# Nanobody replacements against a BrnT family toxin

A phenylalanine at the end of a helix is the landmark of this site on a BrnT family toxin from Candidatus Blackburnbacteria, and the starting nanobody gathers several side chains around it. All structures and binding outcomes here are computed, with nothing measured.

Target: MPKPVDLSTIEGFDWDEANTIHIAKHNVDPKEAEEVFFDPRYKTIDDPKHSKTEERFVVYGKTGTERLLTVVFTVRSRKFRVVSARDMNREERRLYGKET

Starting nanobody: QVQLVESGGGLVQAGGSLRLSCAASGRTDSILYTGWFRQAPGKERDIVAAIIGPGRYTYYADSVKGRFTISRDNAKNTVYLQMNSLKPEDTAVYYCNAAKMPLSSLENEHSWGQGTQVTVSS

Structure prediction before any mutation:
């Protein structure tokens, strides 16, 4: 039985050259991606099904400079690993703006 | 459920300091971050500062950087906001917030305290 994820023990973010360069293609630096997780209005959804790979999650959120990002991440060894980060498209901005 | 109890608000002169405390209890196992928000009359509730997990990562709104410090005592499950060099525009009700990230839901969940008034006189 897999252990439930205990978010109270998350220690931070898992950055290396690979994911840092990947998000830089969208003019996103690691700090901007991290700020999305502090947006009190962030929204999460499951990524489309991962029948054979690690689970992925999507967060929609706003940075400290008001930039609206879509961030795809996994959880590894008590850290968030950002897989992708880019500006929201129109539909994502609409979903982010919906009342909760 | 997570219960949050704030303390430390009050009246202070411009340039003064206050320290807010937020003690969390209950089911804390899925909390992503704990933070402080503030709401002035007629305004929306805005983020002030936040701390993720055991205290490794912090966030500050631009308006408070260099003046406010958020910290966490993990043994007490308590988050603090040290507010220095206070200005009249910092006057607001300050709310403690615990944010969850439900990994299987479209929306996060927040627990909020009842708020503590901070008033900065000029």
């Amino acid at each position: 039985m897999p252990k439930p994820v205990d978010l109270s023990t998350i220690e931070g973010f898992d950055w290396d050259e690979a994911n840092t360069i990947h998000i830089a293609k969208h003019n996103v630096d690691p700090k901007e991606a991290e700020e999305v997780f502090f947006d009190p209005r962030y929204k999460t959804i499951d990524d489309p099904k991962h029948s054979k790979t690690e689970e992925r999650f999507v967060v929609y959120g706003k940075t400290g400079t008001e930039r609206l990002l879509t961030v795809v991440f996994t959880v590894r060894s008590r850290k968030f690993r950002v897989v992708s980060a880019r500006d929201m498209n129109r539909e994502e901005r609409r979903l982010y703006g919906k009342e909760t | 459920q997570v219960q949050l109890v704030e303390s430390g608000g009050g009246l202070v002169q411009a340039g003064g300091s206050l320290r807010l405390s937020c003690a969390a209890s209950g089911r804390t196992d899925s909390i992503l971050y704990t933070g402080w928000f503030r709401q002035a009359p007629g305004k929306e509730r805005d983020i002030v500062a936040a701390i993720i997990g055991p205290g490794r990562y912090t966030y500050y709104a631009d308006s408070v950087k260099g003046r406010f410090t958020i910290s966490r005592d993990n043994a007490k499950n308590t988050v603090y906001l040290q507010m220095n060099s206070l200005k009249p525009e910092d006057t607001a009700v300050y709310y403690c917030n615990a944010a969850k990230m439900p990994l299987s839901s479209l929306e996060n969940e927040h627990s909020w305290g009842q708020g503590t008034q901070v008033t900065v006189s000029s």

Numbering runs sequentially along each chain, not by an antibody scheme. That landmark, target Phe38, meets the binder's CDR1 and CDR2, while CDR3 lies along the target strand containing Thr44. Each trial alters the incumbent, the best design so far.

## Trial 1: I52H + A99L

I52H + A99L is far inferior by the score. Binder Ile52 in CDR2 originally rests on target Phe38, while Ala99 in CDR3 only grazes target Tyr42. The variant has no reliable pose. Histidine may be too polar here, or leucine too bulky, but the two cannot be separated.

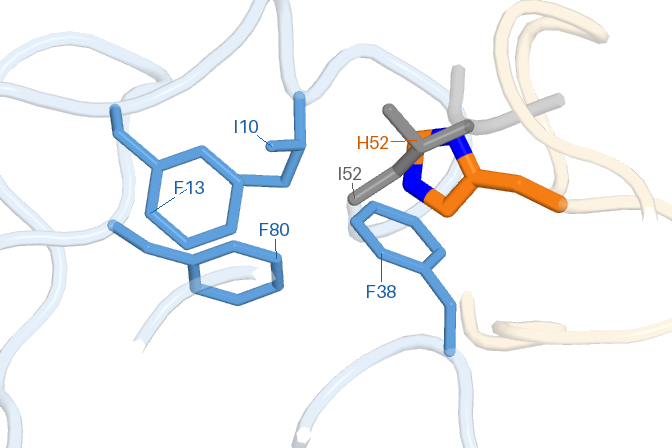
I52H near target Ile10, Phe13, Phe38 and Phe80, with the old side chain gray, the new one orange and target residues blue. The close-ups each come from a single predicted structure, whose polar contacts are dashed; the description keeps to bonds found in a majority of the models.

## Trial 2: I51Y + I52W

By the score, I51Y + I52W falls far below the incumbent, with no dependable binding arrangement. Binder Ile51 scarcely reaches target Phe38, against which Ile52 sits. Two large neighboring rings could crowd CDR2, though that is only an inference.

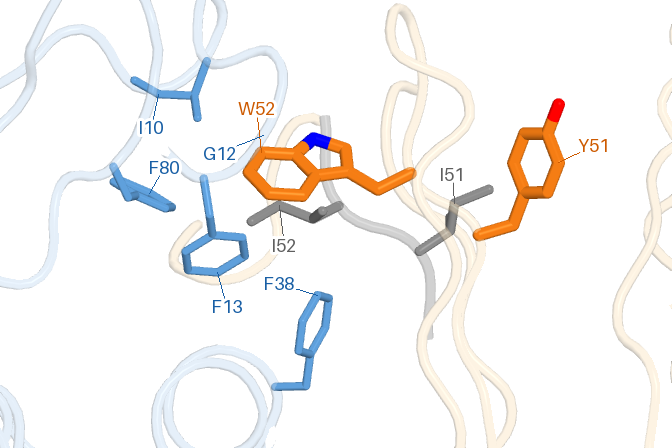
I51Y + I52W with target Ile10, Gly12, Phe13, Phe38 and Phe80.

## Trial 3: Y59L + K100M

Y59L + K100M scores about level with the incumbent. In CDR2, Leu59 keeps the tyrosine's contacts with target Glu35 and Phe38 but misses Gly64. In CDR3, Met100 retains the hydrogen bond to target Tyr42, as expected for a bond made through the backbone. Binder Met101 loses contact with target Thr44, at no evident net cost.

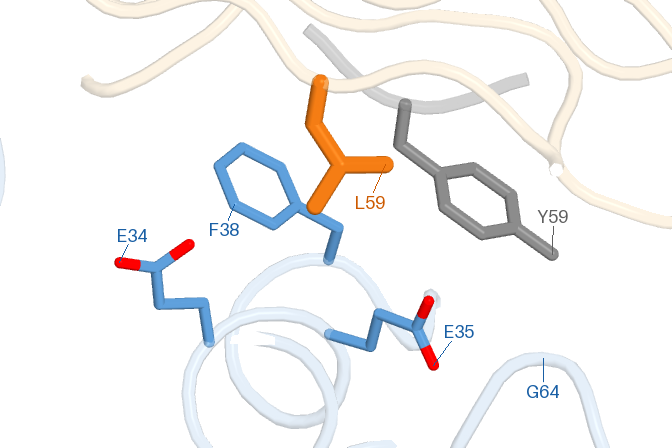
Y59L beside target Glu34, Glu35, Phe38 and Gly64.

## Trial 4: P54W + H110P

The score rates P54W + H110P far inferior, and the complex cannot be modelled with confidence. Binder Pro54 in CDR2 only brushes target Ser8 and Ile10, whereas His110 in CDR3 lies against target Pro40 and hydrogen-bonds to its backbone. Proline cannot donate that bond, and tryptophan adds considerable bulk; either could be responsible.

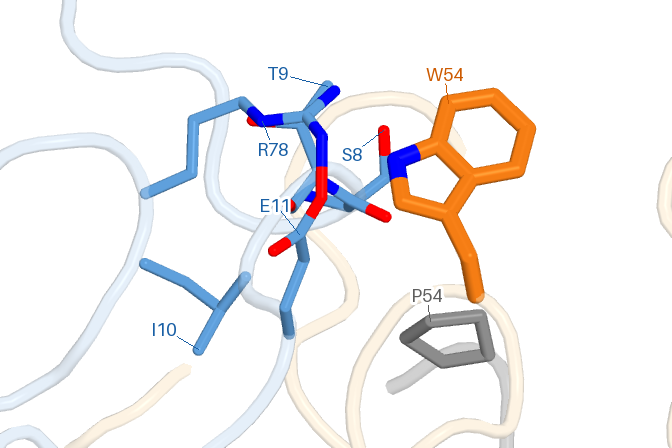
P54W near target Ser8, Thr9, Ile10, Glu11 and Arg78.

## Trial 5: I52H + N108Y

I52H + N108Y is far inferior by the score, leaving the pose uncertain. It replaces both binder Ile52, on target Phe38, and CDR3's Asn108, which touches target Tyr42 and hydrogen-bonds to its backbone. Histidine 52 has now featured twice in this kind of result, which makes it suspect, though never without a partner.

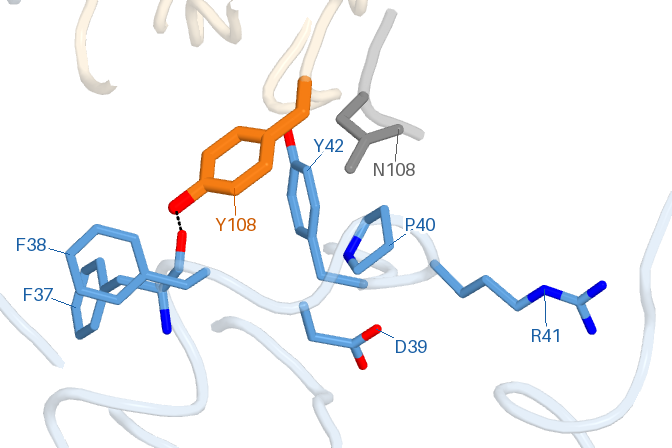
N108Y alongside the target stretch from Phe37 to Tyr42.

## Trial 6: L32I

L32I leaves the score essentially unchanged. This CDR1 side chain keeps target Phe80 and trades Tyr42 for Leu7, while binder Ile52 picks up target Phe13. Both isomers appear to suit these hydrophobic surroundings, and the starting design stays in place.

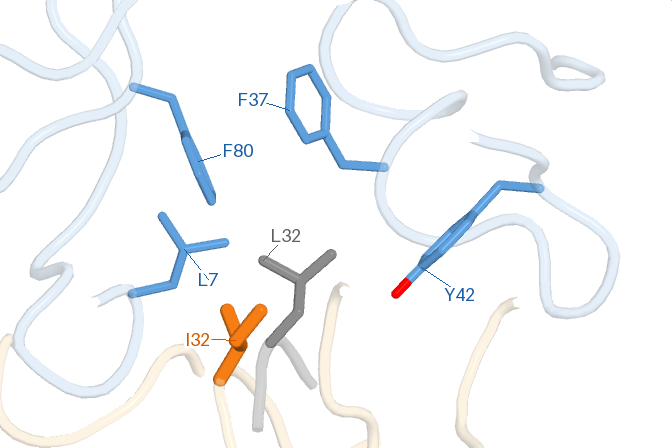
L32I among target Leu7, Phe37, Tyr42 and Phe80.

## Trial 7: Y33V + Y59Q

With Y33V + Y59Q, the score is roughly tied. In CDR1, Val33 touches target Phe37 and Phe38 but gives up the tyrosine's contact with Tyr42 and its hydrogen bond to the Phe38 backbone. Binder Gln59 retains only Phe38.

The pose shifts: CDR2 gains target Thr9, Ile10 and Phe13, while CDR3 loses contacts with Val5, Tyr42 and Phe57. Gains and losses may cancel.

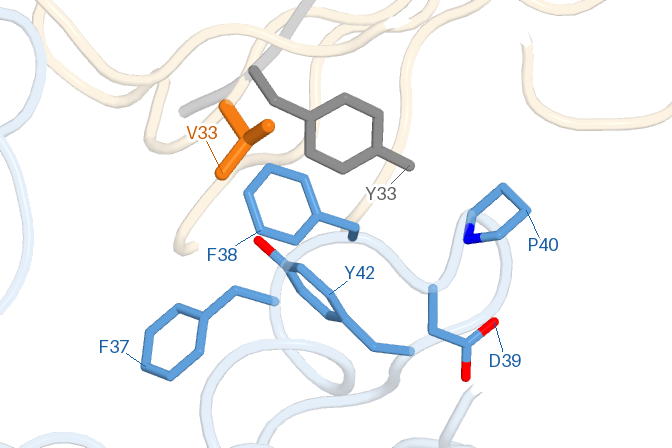
Y33V near target Phe37, Phe38, Asp39, Pro40 and Tyr42.

## Trial 8: I52F

I52F is superior by the score and becomes the incumbent. Where the binder's isoleucine meets only target Phe38, phenylalanine also reaches Ile10, Gly12 and Phe13. A flat, nonpolar ring seems to fill this hydrophobic patch better, and here the gain belongs to a single replacement. Binder Pro54 also settles against target Ile10, and Tyr33 now hydrogen-bonds to the backbone of target Phe37.

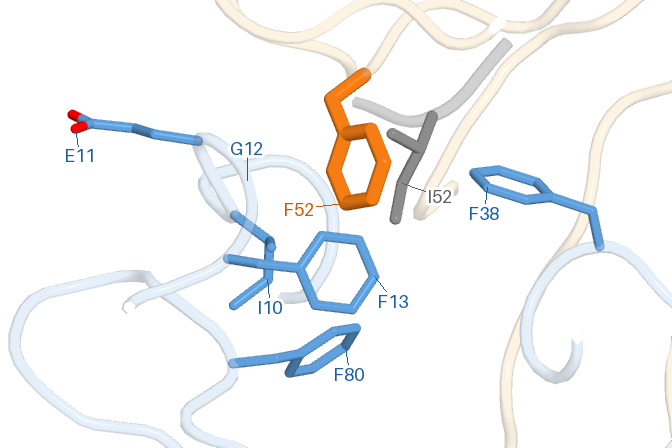
I52F with target Ile10, Glu11, Gly12, Phe13, Phe38 and Phe80.

## Trial 9: Y33R + L103K

Y33R + L103K proves far inferior by the score and yields no trustworthy pose. In the incumbent, binder Tyr33 leans on target Phe38, and CDR3's Leu103 on target Phe57 and Phe73. Both replacements bring positive charge to nonpolar surfaces, where shedding water is probably costly.

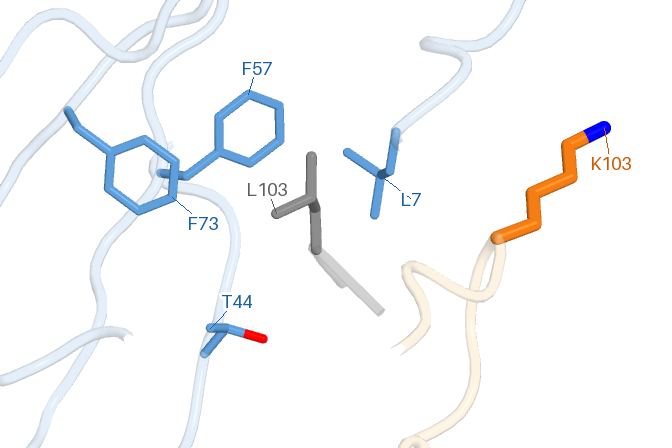
L103K laid onto the incumbent's pose, with target Leu7, Thr44, Phe57 and Phe73.

## Trial 10: G53S + P102N

The score finds G53S + P102N superior, so both are carried forward. In CDR2, Gly53 hardly touches target Ser8 and Ile10, while the new serine sits against Ser8. In CDR3, Asn102 keeps the proline's backbone hydrogen bond to target Thr44. The added contact or altered loop flexibility could help, but neither replacement is isolated.

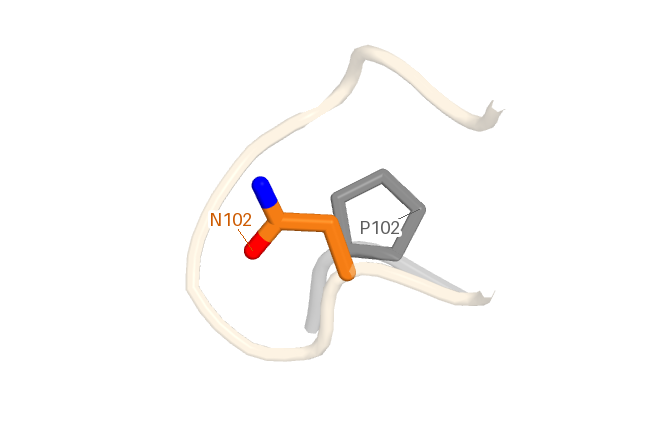
P102N, with no target residue close enough to be drawn.

## Trial 11: L32V + L103Y

L32V + L103Y comes out inferior by the score. Binder Val32 keeps target Leu7 but no longer reaches Ile10 or Phe80. Binder Tyr103 keeps target Phe57 but loses Leu7 and Phe73.

Although binder Phe52 gains target Phe80, Asn102 loses its bond to target Thr44, and Ser53 and Leu106 slip off target Ser8 and Ile45. Valine may be too short and tyrosine the wrong shape.

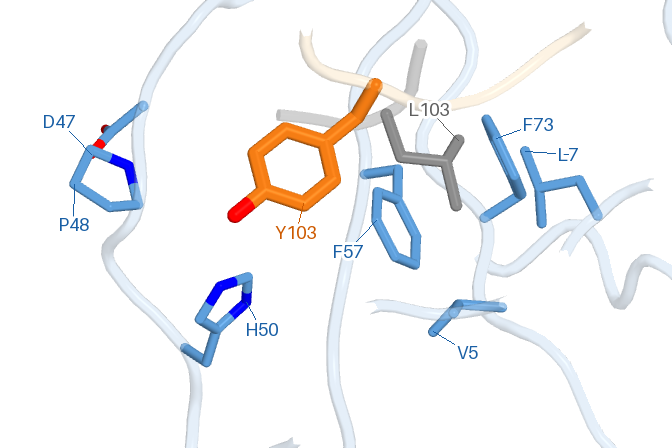
L103Y with nearby target residues including Val5, Leu7, Phe57 and Phe73.

## Trial 12: Y33G + N102D

By the score, Y33G + N102D is inferior. Glycine removes the binder ring on target Phe38 and the hydrogen bond to target Phe37, while Asp102 fails to keep the backbone bond to target Thr44. Neither new residue holds a stable contact, and binder Phe52 reaching target Phe80 apparently does not compensate.

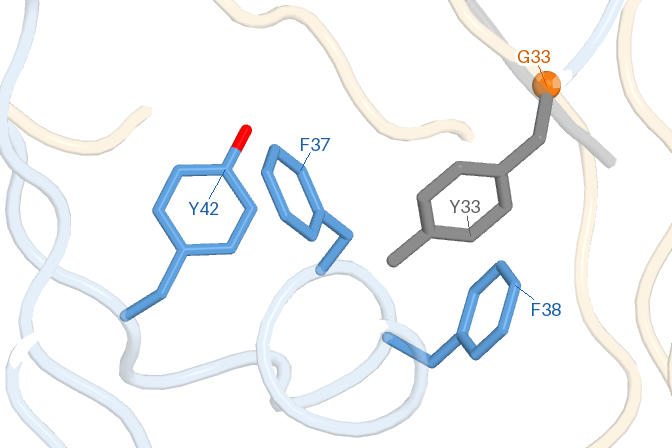
Y33G beside target Phe37, Phe38 and Tyr42.

## Trial 13: Y33L + Y59L

Y33L + Y59L is far inferior by the score. Binder Leu33 touches target Phe37 and Phe38 but cannot supply the tyrosine's hydrogen bond. Binder Tyr59 by now touches target Lys31 and hydrogen-bonds to Glu35; leucine loses both interactions while still resting on Glu35 and Phe38.

Salt bridges from binder Glu44 to target Lys62 and binder Arg56 to target Glu11 also vanish, despite small gains elsewhere. Both tyrosines could be replaced in trial 7, so their importance may depend on the surrounding design.

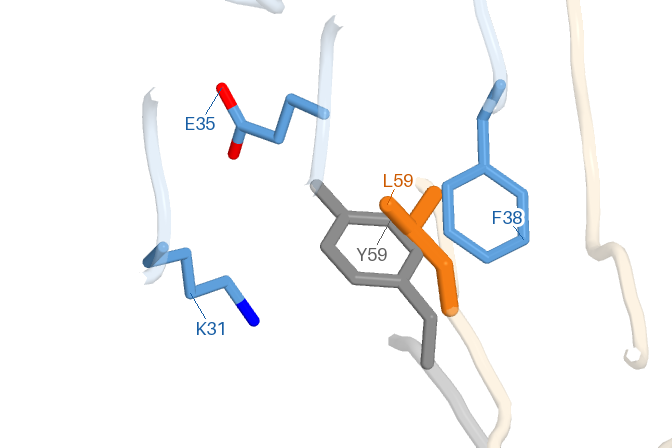
Y59L against target Lys31, Glu35 and Phe38.

## Trial 14: I31M + S105T

I31M + S105T makes no appreciable difference to the score. Binder position 31 in CDR1 remains at the fringe of target Leu7 and Ser8. In CDR3, Thr105 and Asn102 lack the incumbent's backbone bonds to target Thr44, while Leu106 gains target Asp46. The contacts do not clearly explain why those losses cost so little.

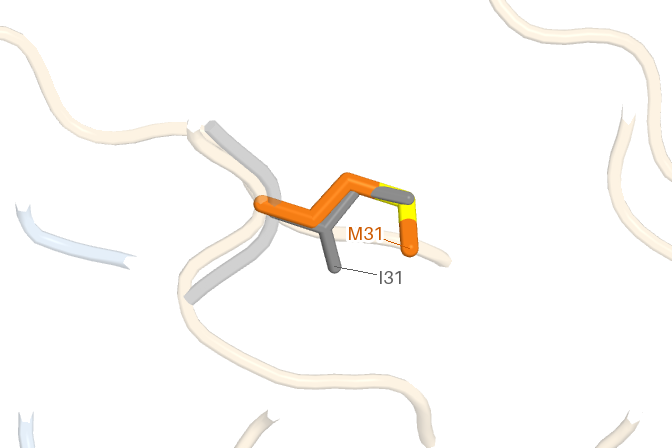
I31M, with no target residue near enough to show.

## Trial 15: I31T + Y59D

The score places I31T + Y59D far below the incumbent. Binder Thr31 stays as peripheral as the isoleucine. Binder Asp59 keeps target Phe38 and forms a salt bridge with target Lys31, but loses Glu35 and puts negative charge near Glu34.

Meanwhile, binder Asp62 loses its own bridge to that lysine, and Tyr57 comes off target Glu34. The new bridge thus seems merely to displace an old one while adding repulsion.

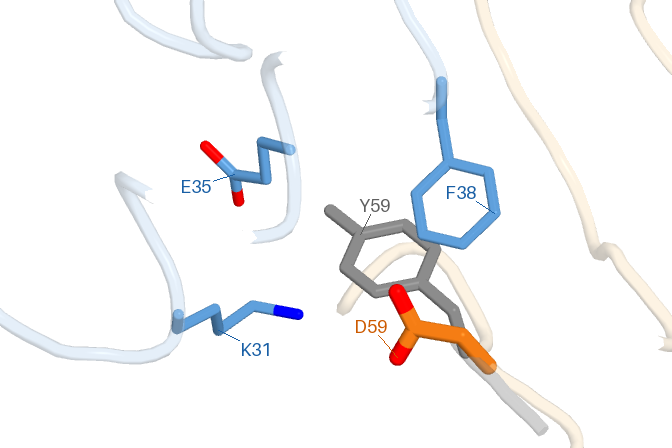
Y59D near target Lys31, Glu35 and Phe38.

## Trial 16: Y33F + Y57M

Y33F + Y57M is inferior by the score. Binder Phe33 stays on target Phe38 but lacks the hydroxyl for bonding to target Phe37. In CDR2, Met57 keeps target Gly12 and Phe13 and adds Glu11, but loses Phe38 and the hydrogen bond to Glu34. These losses seem to outweigh relief of a like-charge pairing between binder Lys65 and target Lys31.

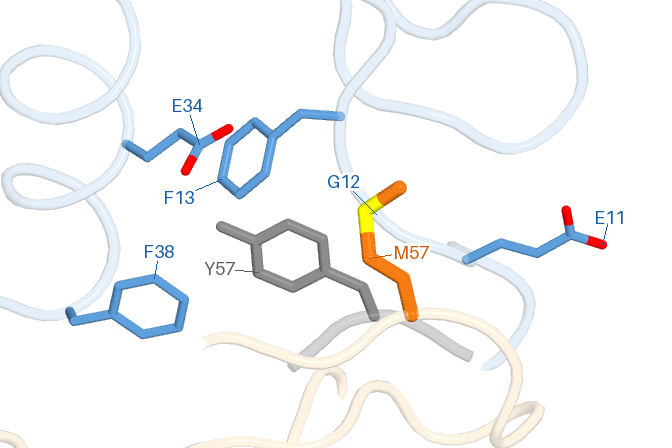
Y57M with target Glu11, Gly12, Phe13, Glu34 and Phe38.

## Trial 17: P54S + S104G

P54S + S104G is superior by the score, and both replacements are kept. Binder Pro54 lies against target Thr9, Ile10 and Glu11; serine keeps Glu11 and hydrogen-bonds to the Ile10 backbone. Binder Ser104 only skims target Asp46, whereas glycine makes a backbone bond to Thr44, and binder Leu106 gains target Lys43. Glycine's flexibility may help CDR3 follow the strand, but the credit cannot be divided.

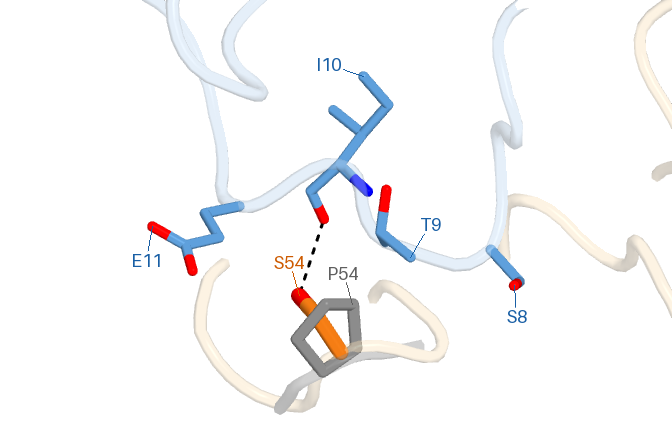
P54S beside target Ser8, Thr9, Ile10 and Glu11.

## What the predictions favor

The best design carries I52F + G53S + P54S + P102N + S104G. It is far superior to the start by the score, with a confidently predicted interface.

Final nanobody: QVQLVESGGGLVQAGGSLRLSCAASGRTDSILYTGWFRQAPGKERDIVAAIFSSGRYTYYADSVKGRFTISRDNAKNTVYLQMNSLKPEDTAVYYCNAAKMNLGSLENEHSWGQGTQVTVSS

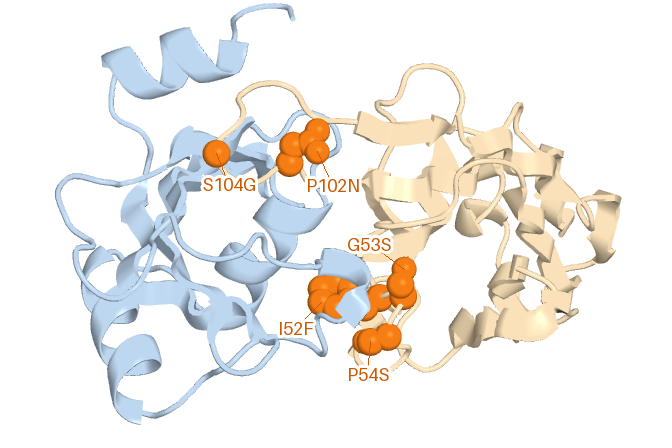
The final complex, with the target pale blue, the binder pale orange and side chains differing from the start as orange spheres.

The predictions favor nonpolar cover for target Phe38 and the patch of Ile10, Phe13 and Phe80, most clearly through phenylalanine at binder position 52. Leucine suits binder positions 32 and 103, which face target Leu7 and nearby phenylalanines. Tyrosines at binder positions 33, 57 and 59 combine packing on Phe38 with hydrogen bonds to the target's Phe37 backbone, Glu34 and Glu35, respectively.

Polar contacts complete the modelled interface. Serines fit binder positions 53 and 54, and the CDR3 backbone, including Asn102 and Gly104, bonds to target Thr44. Binder Asn108 and His110 hold the target backbone around Pro40, while binder Glu44, Arg56 and Asp62 pair with target Lys62, Glu11 and Lys31.

On the evidence of paired replacements, the predictions discourage charge on the hydrophobic patches, an acid near target Glu34, histidine or tryptophan at binder position 52, and removing the tyrosine hydroxyls once their hydrogen bonds are established.